Biochemist: The target is a bacterial cyclophilin-like domain-containing protein, possibly just one domain of it: MDIRFIFDDKTVSATLENNEITRDFIEQLPLTFALEDYAQTEKIAYLPRKLITTNAPKGSKGMRGDISYYAPWGNLVVFYKDFGFANGLIHLGEINEGLERFTRGGNLTVTIEVAE

The starting design is an antibody Fv: VH: QVQLVQSGAEVKKPGASVKVSCKASGYTFKYVTISWVRQAPGQGIEWMGWIFIPSGNTNYAQKVQGRVTMTTDRSTSTAYMDLRSLRSDDTAVYYCARWVDPRQFKLSPEEYDVVWGQGTTVTVSS VL: DVVMTQSPLSLPVTLGQPASISCRSSQSLVDEGGNIYLNWFQQRPGQSPRRLIYKGSNRASGVPDRFSGSGSGTDFTLKISRVEAEDVGFYYCMQDMWDYYTFGGGTKVEIK

Computed backbone of the complex, before any changes:
């Protein structure tokens, strides 16, 4: 399943896994928010509705380029550096190209939508 | 120097509700939870739930699920724990605590410290 | 849900001597990345709890180096190398590995 991150100057494509959780995420799109920097490793934003995680693995590894959901906080995350393993971290997919757009400082206004 | 100051002692009858407040002062680190625990007289510590401050996301202990609501008011830096349908075995000292999520890295020891409120005694008796 | 079992429940100690408290969890508190989710708390008489140890072995701010935590998997130990009078009180292990927290039943440390 393909999505895109639309910034003011660039569009970045991403590919999601095809499962119950990613379909639940897709149902909330399009979404516009300010991605905020966390720990100089990732950009995050809180979803307006928590994802259904009943059948998700207990945790996963967060690696550079990954798109994940952190269930305890209720946020989408895009890793631009390797993080490591965390319980409650659920892999959704990955950025295809243009990951560097996420490394800019400060908040990043973005619209996320289904790609056609 | 974060401090958590809780509301005063409460005496309630069975079937009533209690709402305990927990006001933070000093600097507040953004990515924290407020956890609530209780300690019945002569007993150990029992976790009741937490609220993640930035998103308001909560999780409650099974024993109190359905009877507890945890909320925040960011304008006053105050967290609340509302426990309904009180029973005599809800008699305890209730504590709030500022908790840092264990996935957070690169924090100094001080930033990882758990900060506790002073406790609020709730007595439920007929 | 995970069960946390402490031993002993009561620990009379002599000033200046070592003390050791055990905690066992019903499930591993170590994730696939090797992170440890075991904490130790102290509660002196009439006071709020205070964290002594986080992530299995790290001392919290201001905690004397006579306190040490060790262990992995399901078995953990808090050691006090030389007990002082101010160490009287209750000690609790606690897990924060999942979206719920669990405290052990506690160990009362008292001076003989």

How does it sit?

Structural biologist: Every structure and outcome here is computed, not measured. Numbering runs sequentially along each chain, and antibody residues are marked VH or VL.

VH Y31 lies against target Y38 and W73 and hydrogen-bonds to E36, while VH F52 rests on target Y46 and W73. In CDR-H3, VH D101 hydrogen-bonds to target Y70 and W73, and VH R103 forms a salt bridge with target E42. The VL loops meet target F85 and N87.

Biochemist: What happens with VH Y31I and VH F52E?

Structural biologist: The variant ranks far lower than the start. No reliable pose emerges, so its contacts are unknown. Plausibly, removing both rings and placing a charge beside target Y46 and W73 spoils the aromatic packing.

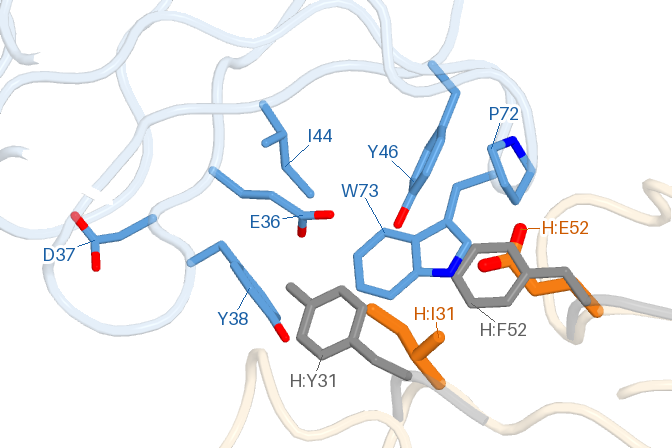
VH Y31I and VH F52E overlaid on the earlier pose near target Y38, Y46 and W73, with old side chains gray, new ones orange and target residues blue. Dashes in these pictures mark polar contacts in a single prediction; the text counts only contacts that most of the models share.

Biochemist: And VH Y31F with VL D31Y?

Structural biologist: Predicted affinity decreases sharply. Phenylalanine keeps the packing and reaches target I44, but lacks the hydroxyl that bonded to E36. The VL tyrosine adds target K58 to its F85 contact, while VL N35 loses its bond to the target F85 backbone. Either mutation could be responsible.

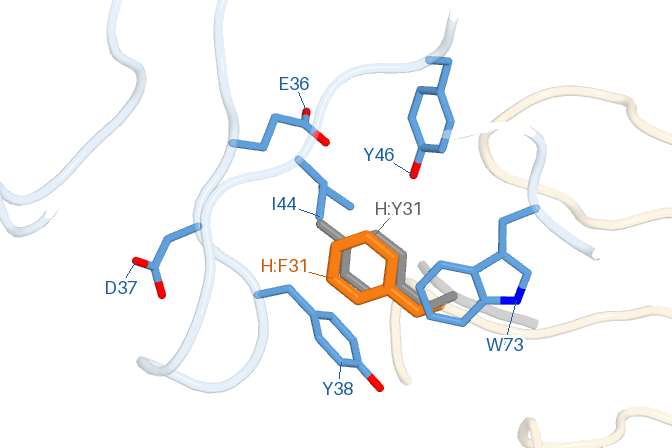
VH Y31F beside target E36, Y38, I44 and W73.

Biochemist: What about VH Y31G and VH N57D?

Structural biologist: They are predicted to be strongly deleterious, and the complex cannot be placed with confidence. Glycine removes the ring, and aspartate lacks the amide hydrogens that probably let VH N57 bond to the backbone of target A71 and P72.

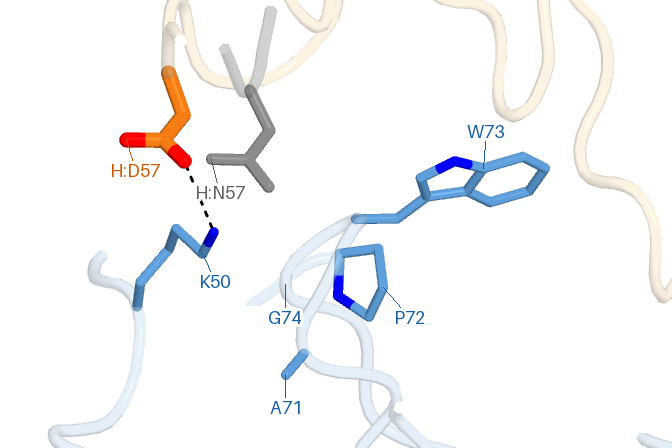
VH N57D near target K50, A71 and P72.

Biochemist: How does VH Y31N fare with VL W98I?

Structural biologist: It ranks lower. Asparagine keeps target Y38 and bonds to Y46, but gives up E36 and W73. The VL isoleucine meets target N87, which tryptophan only grazed, yet VL M97 loses its hold there. The new contacts apparently fail to compensate.

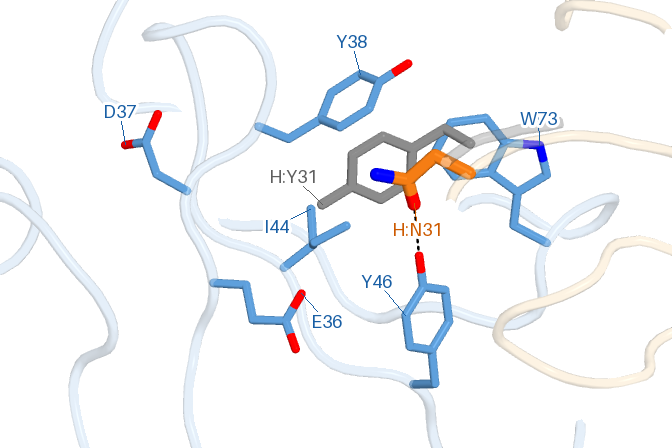
VH Y31N among target E36, Y38, Y46 and W73.

Biochemist: VH F52L with VL E32I?

Structural biologist: That ranks far lower, with no dependable pose. Leucine may fit target Y46 and W73 less well than a flat ring, but the VL change beside target F85 could also contribute.

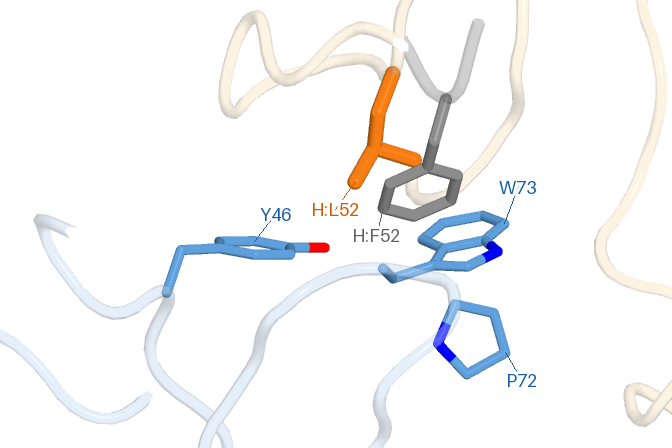
VH F52L near target Y46, P72 and W73.

Biochemist: What do VH F105K and VL W98L do?

Structural biologist: Predicted affinity increases, and this becomes the working design. Lysine lies against target F83 as phenylalanine did, presumably through its hydrocarbon stem. Leucine replaces a marginal contact with no steady one. Elsewhere, the VH T58 backbone bonds to target K50, and VH R103 trades its salt bridge for a hydrogen bond to target Y70. These exchanges don't clearly explain the gain.

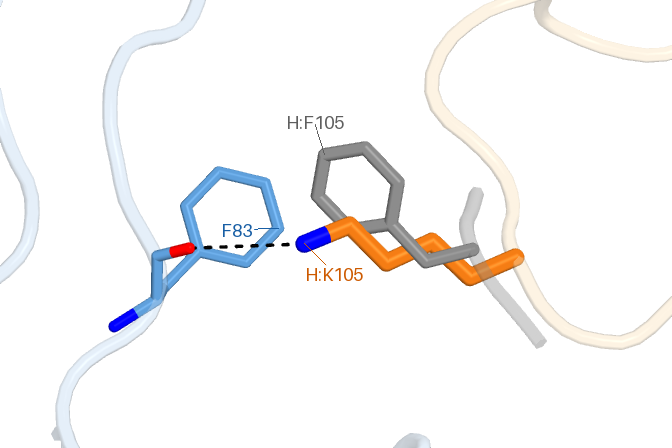
VH F105K beside target F83.

Biochemist: And VH P54V with VL E32I?

Structural biologist: The variant ranks far below the working design. The positions still touch target Y46 and F85, respectively, but the new hydrogen bonds from VH T58 and VH R103 vanish, although the salt bridge returns. Proline's rigidity or glutamate's charge may matter.

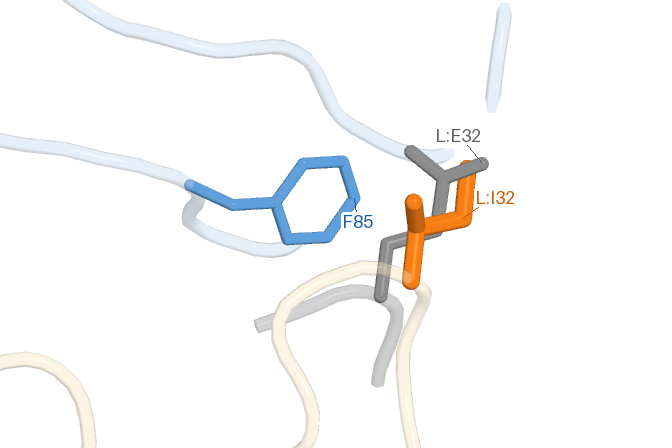
VL E32I beside target F85.

Biochemist: What about VH Y31V with VH F52L?

Structural biologist: Predicted affinity decreases greatly. Both side chains keep their aromatic partners, but the pose shifts. The hydrogen bond to target E36 goes, as does VH K30's salt bridge to it, and VH W50 leaves target P72. Hydrophobicity alone seems insufficient to preserve the fit.

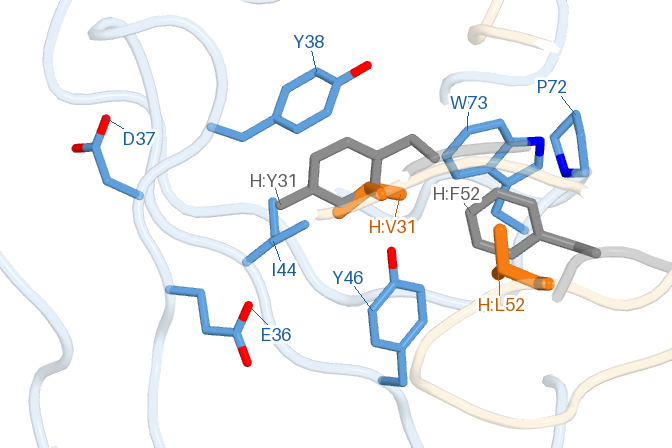
VH Y31V and VH F52L near target Y38, Y46 and W73.

Biochemist: VH Y31R and VH P54N?

Structural biologist: The pair is predicted to be strongly deleterious. Arginine forms a salt bridge with target E36, bonds to the D37 backbone and keeps Y38, but loses W73. Asparagine still meets target Y46. The added polar contacts may not repay the loss of tyrosine's ring or proline's constraint.

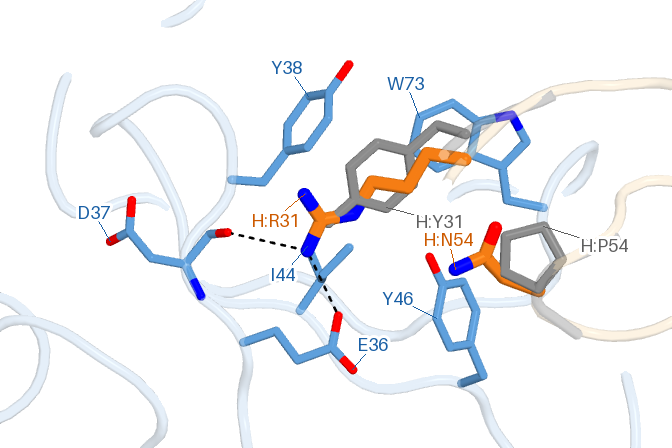
VH Y31R and VH P54N near target E36, D37, Y38 and Y46.

Biochemist: How about VH T33S with VL D99L?

Structural biologist: This ranks higher, and both mutations are kept. Neither old residue touched the target steadily, and serine doesn't either. Leucine now rests on target P72, a suitable nonpolar partner. VL L98 also reaches target N87, and VH R103 swaps back to its salt bridge. The added packing may help, though neither mutation is tested alone.

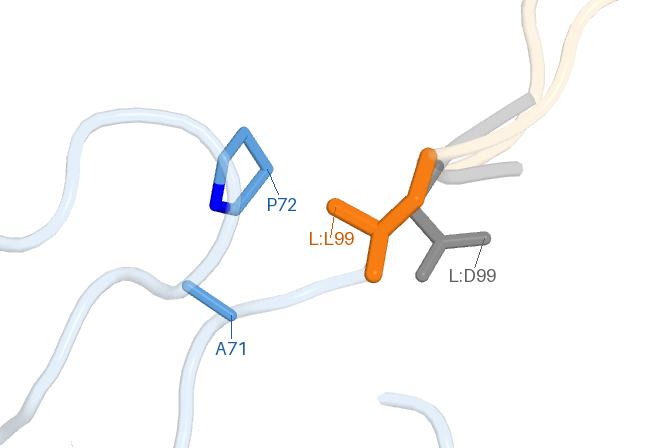
VL D99L beside target A71 and P72.

Biochemist: And VH F52V with VL G33S?

Structural biologist: It ranks far lower. Serine turns a glancing contact with target F85 into a firmer one, but valine keeps only target W73, losing Y46. VH S55 and VH N57 lose their bonds to the target backbone, suggesting that the ring helps seat CDR-H2.

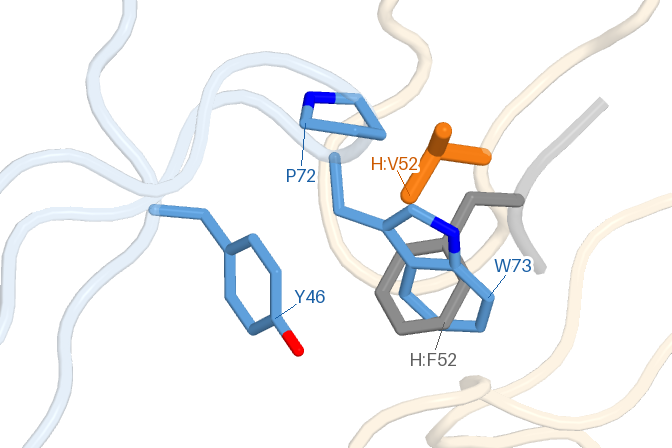
VH F52V near target Y46, P72 and W73.

Biochemist: What comes of VH D101L and VH K105G?

Structural biologist: They are predicted to be neutral, so the working design stays. Leucine loses aspartate's contacts with target Y70 and holds W73 only through its own backbone, while glycine lets go of target F83. VH R103 gains contacts with target Y38 and W73, perhaps compensating.

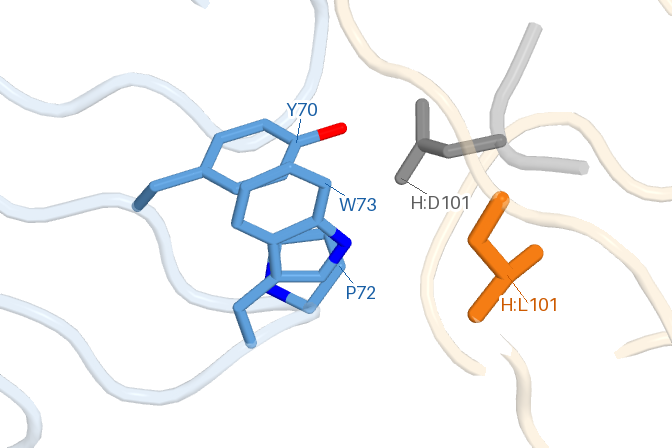
VH D101L near target Y70, P72 and W73.

Biochemist: VH F29L with VH P102H?

Structural biologist: The pair is predicted to be beneficial and joins the working design. Neither position touches the target consistently, before or after. VH R103 gains target W73 and VL D31 gains target N87, while VH Q104 loses its bond to target Y38. The effect may be indirect, through loop shape.

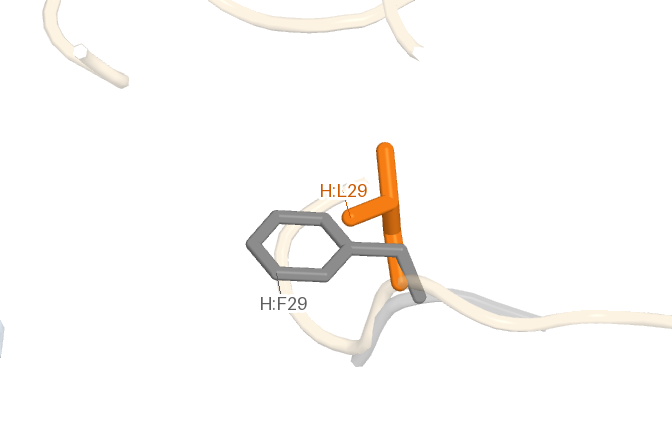
VH F29L, with no target residue close enough to draw.

Biochemist: And VH Y31S with VL D31S?

Structural biologist: Predicted affinity decreases steeply. Both serines cover less surface: the VH one keeps target W73 but loses Y38, and the VL one keeps target F85 but loses N87. Either loss could matter.

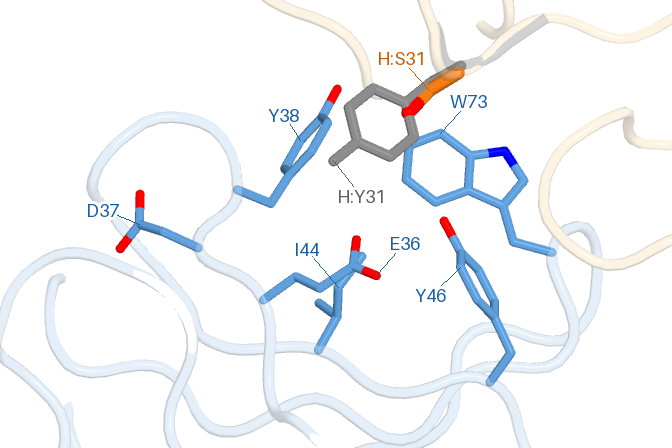
VH Y31S near target Y38 and W73.

Biochemist: Which design is best overall?

Structural biologist: The one carrying VH F29L, T33S, P102H and F105K, plus VL W98L and D99L. It ranks far higher than the start, with a confidently predicted interface. Its sequence is: VH: QVQLVQSGAEVKKPGASVKVSCKASGYTLKYVSISWVRQAPGQGIEWMGWIFIPSGNTNYAQKVQGRVTMTTDRSTSTAYMDLRSLRSDDTAVYYCARWVDHRQKKLSPEEYDVVWGQGTTVTVSS VL: DVVMTQSPLSLPVTLGQPASISCRSSQSLVDEGGNIYLNWFQQRPGQSPRRLIYKGSNRASGVPDRFSGSGSGTDFTLKISRVEAEDVGFYYCMQDMLLYYTFGGGTKVEIK

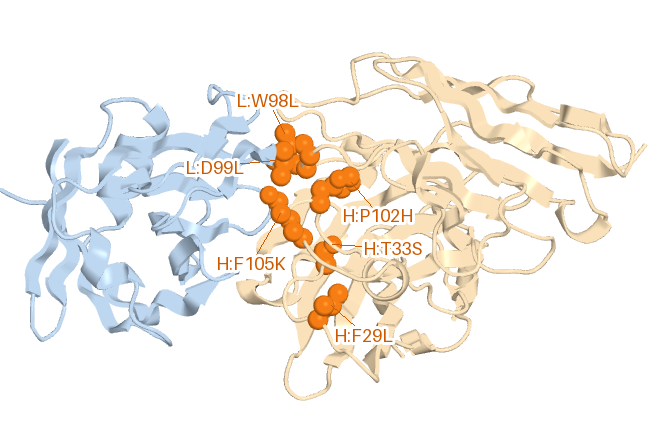
The final complex, with the target pale blue, the binder pale orange and side chains that differ from the start as orange spheres.

Biochemist: So what does this target want from a binder?

Structural biologist: The predictions favor VH Y31 and VH F52 as rings against target Y38, Y46 and W73. Every variant replacing either ranks lower, though always with a second mutation present. The tyrosine's bond to target E36 is absent from the best design, so it seems dispensable.

That design also keeps VH P54 on target Y46, polar VH S55 and VH N57 along the target backbone, and positive VH K30 and VH R103 opposite target E36 and E42. Acidic VL D31 and VL E32 meet target F85, while VL L98 and VL L99 add packing at target N87 and P72. VH positions 101 and 105 appear more tolerant.

The predictions thus favor refining the edges of the interface, and avoiding small, aliphatic or charged replacements for those two rings.